User: The target is an ABC transporter Uup C-terminal domain-containing protein from Chloroflexota.

Target sequence: MKRRTRPDPEPPVPEPLPDLPSNPAERAQAYQQTVLQYEALDQQIDALLQSSGGRTEDLSDEAFVRYRELADLRDLTYNRMKALERGLFDEV

Starting antibody Fv, numbered sequentially along each chain: VH: EVQLVESGGGLVQPGGSLRLSCAASGFSFSFFYIHWVRQAPGKGLEWVASIHDFVNVKYYADSVKGRFTISADTSKNTAYLQMNSLRAEDTAVYYCARKGVTDDGTYLVYWGQGTLVTVSS VL: DIQMTQSPSSLSASVGDRVTITCRASQSIRSVLAWYQQKPGKAPKLLIYSASTLESGVPSRFSGSRSGTDFTLTISSLQPEDFATYYCQQYMTTPMLTFGQGTKVEIK

In silico complex, binder last:
Amino acid sequence: MKRRTRPDPEPPVPEPLPDLPSNPAERAQAYQQTVLQYEALDQQIDALLQSSGGRTEDLSDEAFVRYRELADLRDLTYNRMKALERGLFDEV
Amino acid sequence: EVQLVESGGGLVQPGGSLRLSCAASGFSFSFFYIHWVRQAPGKGLEWVASIHDFVNVKYYADSVKGRFTISADTSKNTAYLQMNSLRAEDTAVYYCARKGVTDDGTYLVYWGQGTLVTVSS
Amino acid sequence: DIQMTQSPSSLSASVGDRVTITCRASQSIRSVLAWYQQKPGKAPKLLIYSASTLESGVPSRFSGSRSGTDFTLTISSLQPEDFATYYCQQYMTTPMLTFGQGTKVEIK
Repeated sequence: MKRRTRPDPEPPVPEPLPDLPSNPAERAQAYQQTVLQYEALDQQIDALLQSSGGRTEDLSDEAFVRYRELADLRDLTYNRMKALERGLFDEV
Repeated sequence: EVQLVESGGGLVQPGGSLRLSCAASGFSFSFFYIHWVRQAPGKGLEWVASIHDFVNVKYYADSVKGRFTISADTSKNTAYLQMNSLRAEDTAVYYCARKGVTDDGTYLVYWGQGTLVTVSS
Repeated sequence: DIQMTQSPSSLSASVGDRVTITCRASQSIRSVLAWYQQKPGKAPKLLIYSASTLESGVPSRFSGSRSGTDFTLTISSLQPEDFATYYCQQYMTTPMLTFGQGTKVEIK
């Protein structure tokens, strides 16, 4: 077994997502807002990485925690976006 | 001006329930983690729970998991902490708190004044 | 879980003294540590973040440093308004947070 450098603590595991809006207009509105939030998070991550030359290992300690928070939020937002998208096309 | 105001504290018997509110003003609640931090009399600070309303994620300390539920009402710009199966060790002042502006990291800049919860026979 | 161990739990000091408070993390948190000041009946107030960066409006007599998992808050010349309880807090596992037990600084 390879001896490892003490790694950074693992981020917490969130609770499962609740039920999505069932009203089609509310679901479509939620989808649009979620896409906009995803794009905003992605832009913030890109800006953060550009300030460090594009490498996460070059981030300051504070920027590293900020990056992890943004990446987690982007992943959660992506999952919500895909769940909303499926619901929109699954309704008859 | 960013403000957080806690309410809903009081005296309750062991095994009872109480709901705390954290009313926010001066900012849109949904785009920040809101944290609950408690402090037992004469003791230190203890993180309790956190919520991010927009992405609808929730986190709990092990000491309260399964008994406390954090939630939010976006239309009222308010977070809630539903506390069930209360125990004597839950006696504390409960604060809600928020980090600074989005680029500052996750340390807590804004705190409410706190609301006292007493769990006693 | 990350545990934060603060020492001492209390200390007595006179105005003008140099005061040092130590906080040790049970595992690496890099420099991702904040210091808070709390006076009786009040909410905590942020003093330092990123181990050594002063929050806006915090007097320069406060400073923070890090050596590995050991963090230090220093008050270079204690003032009457500095008698309070001080807490360290890690935010490496944000949004899960961990506070030290606190250090009460009392008048001698």

Model: The structures here are computed, so every effect on binding is a prediction, not a measurement.

User: What happens with VH Y33V and VL T93I? VH Tyr33 rests against target Glu69, and VL Thr93 against target Pro9.

Model: The predicted effect is strongly negative. No reliable binding arrangement emerges, so there are no new contacts to interpret, and this variant cannot separate the two changes.

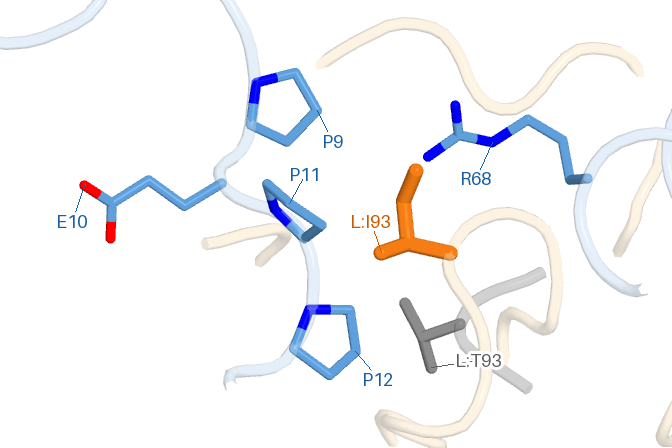
VL T93I near target Pro9, Glu10 and Arg68, with the old side chain gray, the new one orange and target residues blue. Throughout, dashed lines are the polar contacts of just the one model drawn; the text counts only contacts that most of the models share.

User: And VL T93I alone, at that same contact with target Pro9?

Model: It is predicted to be severely damaging by itself, again leaving the antibody's placement uncertain. Isoleucine may be too bulky or nonpolar for this part of CDR-L3. The starting sequence remains the best design so far.

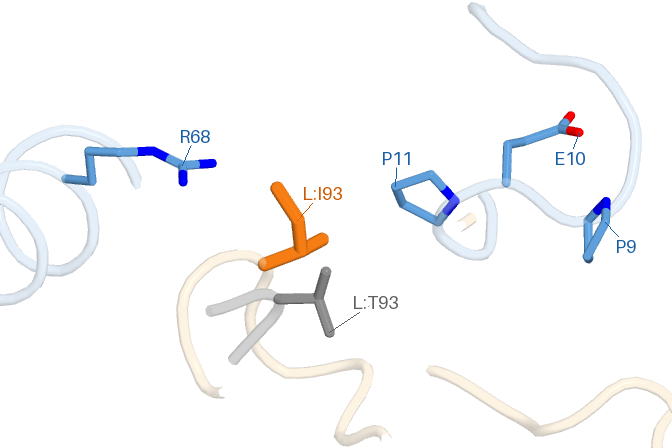
VL T93I with target Pro9, Glu10, Pro11 and Arg68.

User: What about VH H52Y, VH V101Y and VL M96T? VH His52 touches target Leu73, VH Val101 has no consistent partner, and VL Met96 touches target Pro12.

Model: The modelled interface improves, and all three changes carry forward. VH Tyr52 keeps the contact with target Leu73 and hydrogen-bonds to target Gln37. VL Thr96 still meets target Pro12, while VH Tyr101 finds no lasting contact.

Elsewhere, VH Val55 reaches target Thr77 and VL Thr94 hydrogen-bonds to target Glu69, although VH Asp103 loses its salt bridge to target Arg66. The new hydrogen bonds may help, but no single change can take the credit.

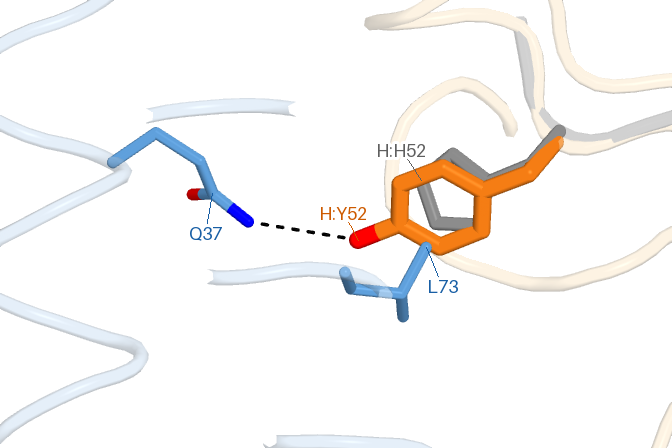
VH H52Y with target Gln37 and Leu73.

User: In CDR-L1, VL Ser28 lies against target Arg6. How does S28R fare?

Model: The modelled interface deteriorates sharply, so serine stays. VL Arg28 makes no stable target contact, perhaps because target Arg6 repels its positive charge. CDR-L3 suffers too: VL Met92 leaves target Val65, VL Thr93 leaves target Pro9, and VL Thr94 loses its hydrogen bond to target Glu69.

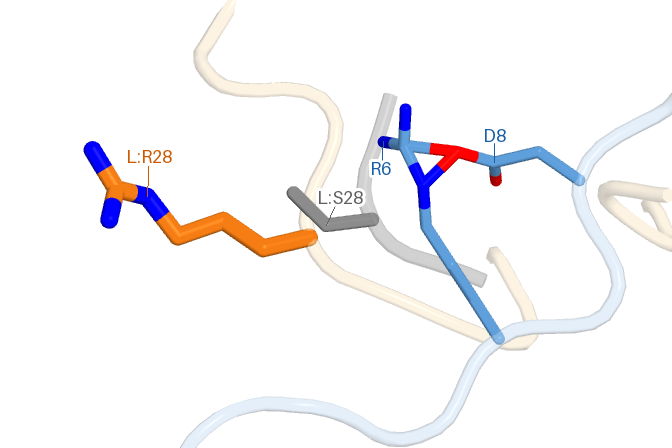
VL S28R with target Arg6 and Asp8.

User: VH Lys99 in CDR-H3 sits near another positive residue, target Arg66. What does K99G do?

Model: That change is predicted to be highly damaging and is dropped. The complex has no dependable geometry. Any relief from repulsion seems outweighed, possibly because glycine loosens the loop or because lysine also complements nearby target Glu69.

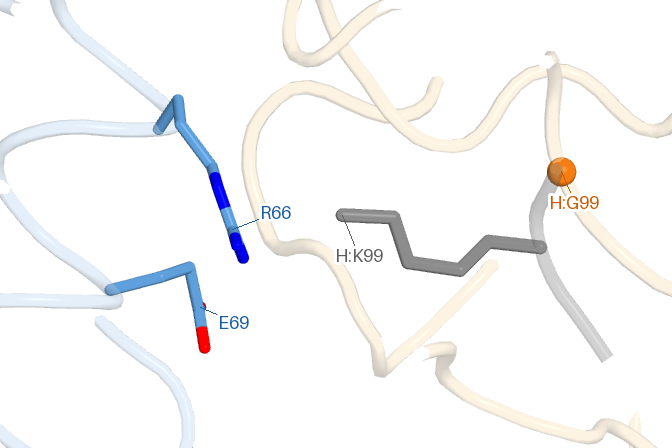
VH K99G with target Arg66 and Glu69.

User: How about VH F31N with VL S28M? VH Phe31 contacts target Gln37, and VL Ser28 contacts target Arg6.

Model: The predicted effect is positive, making this the best design so far. VH Asn31 has no persistent target contact, and VL Met28 only grazes target Pro9. The gains appear in CDR-H2, where VH Phe54 meets target Ala40, VH Val55 moves from target Thr77 to Gln37, and VH Val57 reaches target Leu73.

Packing is lost between VH Asn56 and target Pro18, and between VL Ser31 and target Asp61. Better seating of CDR-H2 could explain the result, though neither change is isolated.

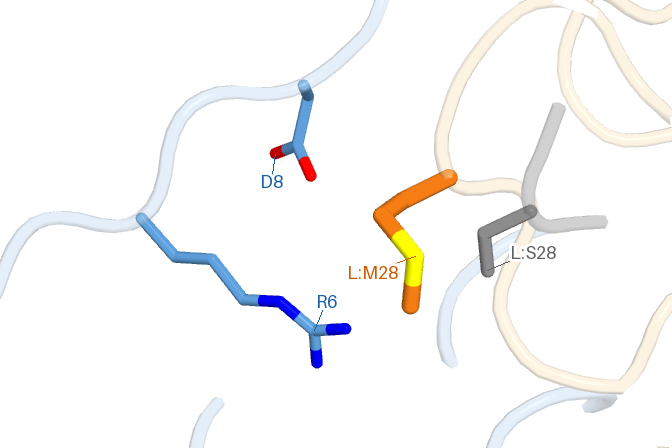
VL S28M with target Arg6 and Asp8.

User: What follows from VH Y33R and VL Y91V? VH Tyr33 now leans on target Leu73, while VL Tyr91 touches and hydrogen-bonds to target Glu62.

Model: Together they have a large negative predicted effect, and both tyrosines stay. No trustworthy bound structure is found. Valine cannot supply the side-chain hydrogen bond, and arginine may be a poor substitute for a ring beside leucine, but either change could be responsible.

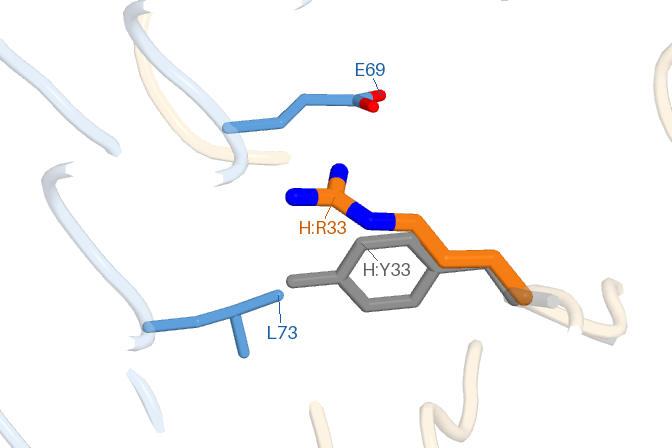
VH Y33R, overlaid on the earlier design's pose, with target Glu69 and Leu73.

User: VL Ser50 in CDR-L2 also touches and hydrogen-bonds to target Glu62. What about S50G?

Model: It is predicted to be tolerated, with essentially no difference, so the best design so far keeps serine. VL Gly50 only brushes target Glu62. The serine hydroxyl appears dispensable, perhaps because VL Tyr91 engages the same carboxylate.

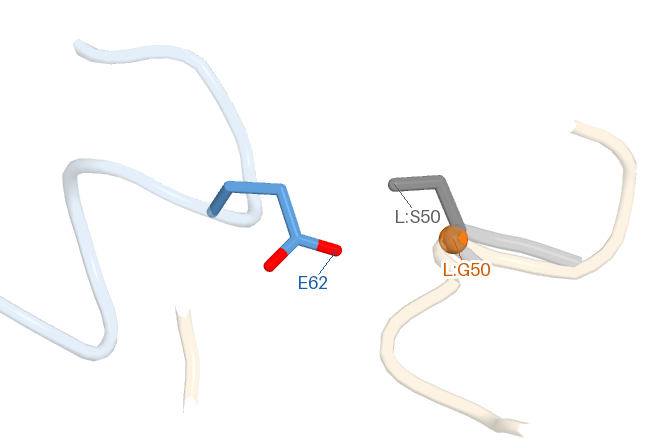
VL S50G with target Glu62.

User: And VL T94S? This CDR-L3 threonine contacts target Val65 and Glu69, hydrogen-bonding to the latter.

Model: Serine is predicted to be advantageous and is carried forward. VL Ser94 keeps both interactions with target Glu69 but no longer meets target Val65. VL Val32 gains contact with target Glu62, while VL Met92 loses a backbone hydrogen bond to target Arg68. Removing the methyl group may let the neighbouring loops settle while preserving the useful hydroxyl.

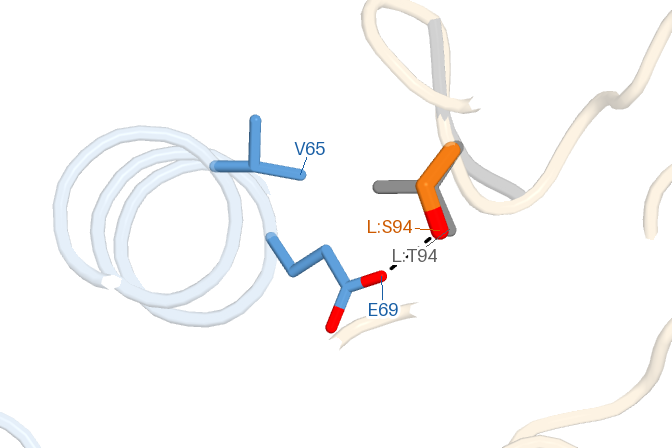
VL T94S with target Val65 and Glu69.

User: What about V57W, Y59F and G105R, all in VH? Val57 sits against target Pro14, Leu73 and Leu76. VH Tyr59 lines target Pro12, Val13 and Pro14, and VH Gly105 skims target Glu62.

Model: The modelled interface deteriorates greatly, and none is kept. The variant cannot be placed with confidence. Tryptophan might crowd the space between the target's loop and helix, or losing glycine might strain CDR-H3, but there are no contacts to confirm either idea.

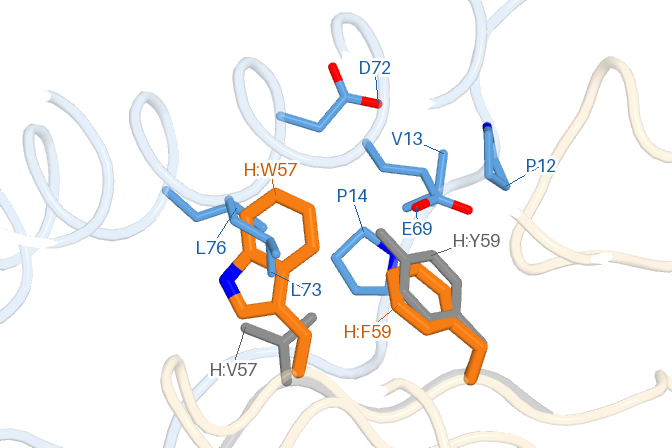
VH V57W and Y59F, overlaid on the earlier design's pose, with target Pro12, Val13, Pro14, Leu73 and Leu76.

User: How do VH F54L and T106R fare? VH Phe54 contacts target Gln37 and Ala40, with a backbone hydrogen bond to the glutamine. VH Thr106 lightly touches target Glu62 and Glu69.

Model: The pair is predicted to be very damaging and is left out. VH Arg106 gains packing and a salt bridge with target Glu69, but VH Leu54 retains only packing against target Gln37.

The antibody also shifts. VH Lys58 loses its backbone hydrogen bond to target Glu15, VL Arg30 its salt bridge to target Asp8, and VL Val32 its contact with target Glu62. The new charge pair apparently cannot offset such widespread losses.

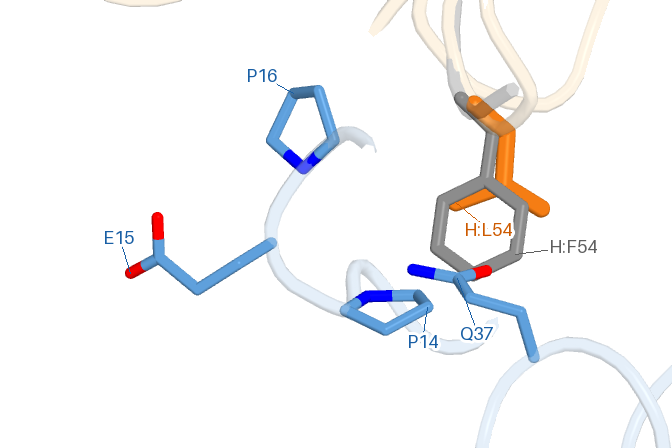
VH F54L, with the old binder overlaid on the new pose, alongside target Pro14, Glu15, Pro16 and Gln37.

User: Consider VH Y52V, VH Y59F and VL S94N. VH Tyr52 touches target Leu73, VH Tyr59 spans target Pro12 to Pro14, and VL Ser94 hydrogen-bonds to target Glu69.

Model: Their predicted effect is heavily negative, so the best design so far stands. The antibody adopts a different pose. VH Val52 still meets target Leu73, but VH Phe59 keeps only target Pro14, and VL Asn94 merely grazes target Glu69 and Asp72. Reduced loop packing and the missing hydrogen bond may both contribute.

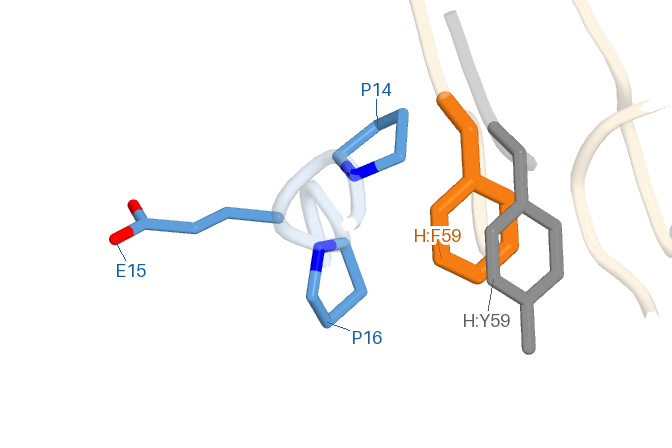
VH Y59F, with the old binder overlaid on the new pose, alongside target Pro14, Glu15 and Pro16.

User: VL Met92 nestles against target Asp8, Pro9 and Phe64. What does M92Y do?

Model: The modelled interface deteriorates markedly, and methionine stays. VL Tyr92 hydrogen-bonds to target Asp8, touches target Pro9, Phe64 and Arg68, and makes a backbone hydrogen bond to that arginine. However, VL Arg30 loses its salt bridge to target Asp8, and VL Val32 leaves target Glu62. The rigid ring may make its own contacts at its neighbours' expense.

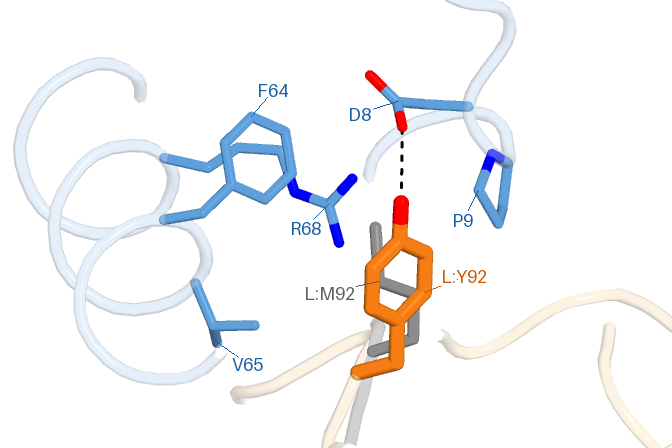
VL M92Y with target Asp8, Pro9, Phe64 and Arg68.

User: What about VH F32Y, where the CDR-H1 phenylalanine has no regular target contact?

Model: The predicted effect is about neutral, and phenylalanine is retained. VH Tyr32 does not engage the target either, which probably explains why the added hydroxyl matters so little.

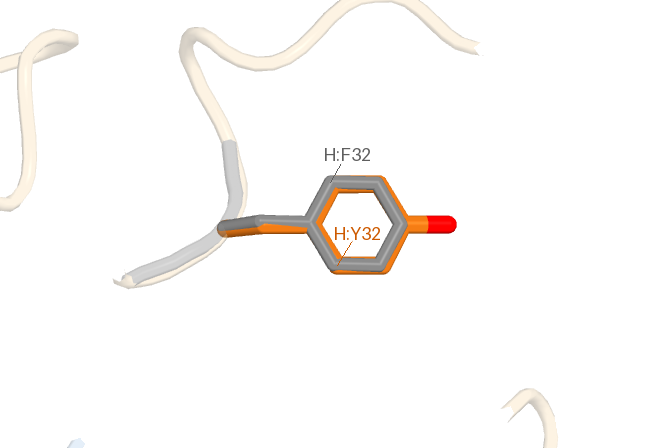
VH F32Y, with no target residue close enough to draw.

User: And VH T106I with VL S94I? VH Thr106 brushes target Glu62 and Glu69, while VL Ser94 touches and hydrogen-bonds to target Glu69.

Model: This variant is predicted to be strongly damaging and is not adopted. VH Ile106 has no sustained target contact, and VL Ile94 touches target Glu69 without the hydrogen bond. VL Pro95 gains packing against target Pro12, but VL Val32 loses target Glu62. Replacing hydroxyls with hydrocarbon beside carboxylates is a plausible cost, though each change's share is unknown.

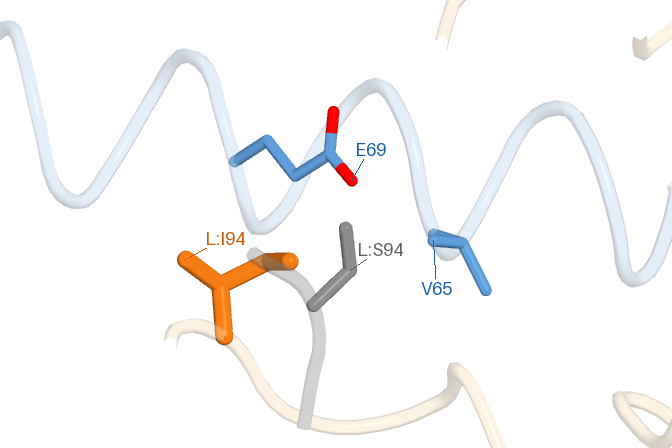
VL S94I with target Val65 and Glu69.

User: What happens with VH D103Q, VL R30F and VL P95V? VH Asp103 skims target Leu48, Ala63 and Arg66. VL Arg30 forms salt bridges with target Asp8 and Asp61 and lies against target Asp61 and Phe64. VL Pro95 just reaches target Pro12 and Glu69.

Model: The predicted effect is severely negative, and none carries forward. No convincing pose emerges. Phenylalanine cannot form arginine's salt bridges, and replacing proline may reshape CDR-L3, but the cause remains unresolved.

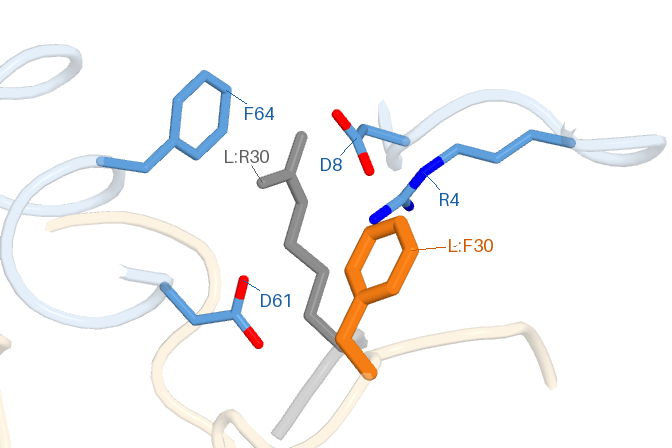
VL R30F, overlaid on the earlier design's pose, with target Arg4, Asp8, Asp61 and Phe64.

User: Which design is best overall?

Model: It carries VH F31N, H52Y and V101Y with VL S28M, T94S and M96T. Its modelled interface improves greatly over the start and is predicted with confidence.

Final sequence: VH: EVQLVESGGGLVQPGGSLRLSCAASGFSFSNFYIHWVRQAPGKGLEWVASIYDFVNVKYYADSVKGRFTISADTSKNTAYLQMNSLRAEDTAVYYCARKGYTDDGTYLVYWGQGTLVTVSS VL: DIQMTQSPSSLSASVGDRVTITCRASQMIRSVLAWYQQKPGKAPKLLIYSASTLESGVPSRFSGSRSGTDFTLTISSLQPEDFATYYCQQYMTSPTLTFGQGTKVEIK

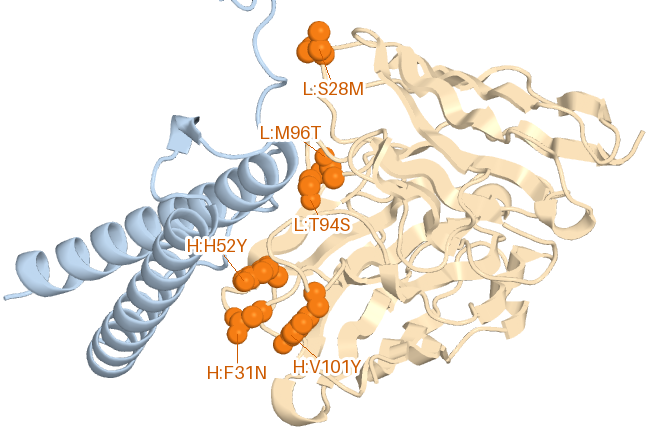
The whole final complex, with the target pale blue, the binder pale orange and side chains that differ from the start as orange spheres.

User: What does this target want from a binder?

Model: The predictions favor polar partners for its acidic residues. VL Arg30 bridges target Asp8 and Asp61, VL Ser31 hydrogen-bonds to target Asp61, and VL Tyr91 to target Glu62. Target Glu69 pairs with VH Lys99 and a small hydroxyl side chain at VL position 94, where serine is the only change predicted to help in isolation.

They also favor aromatic and compact hydrophobic residues along the target's helices and proline-rich loop. VH Tyr33, Tyr52 and Val57 gather around target Leu73, VH Phe54 covers target Gln37 and Ala40, and VH Tyr59 follows target Pro12 to Pro14, although these positions vary only in combinations. Beside target Pro9, single changes support keeping flexible VL Met92 and small, polar VL Thr93.

The predictions argue against arginine at VL 28, tyrosine at VL 92, isoleucine at VL 93 and glycine at VH 99. Less directly, they discourage replacing the polar partners of the target's acids with nonpolar side chains. Overall, they favor preserving the surrounding network over adding a local contact that disturbs it.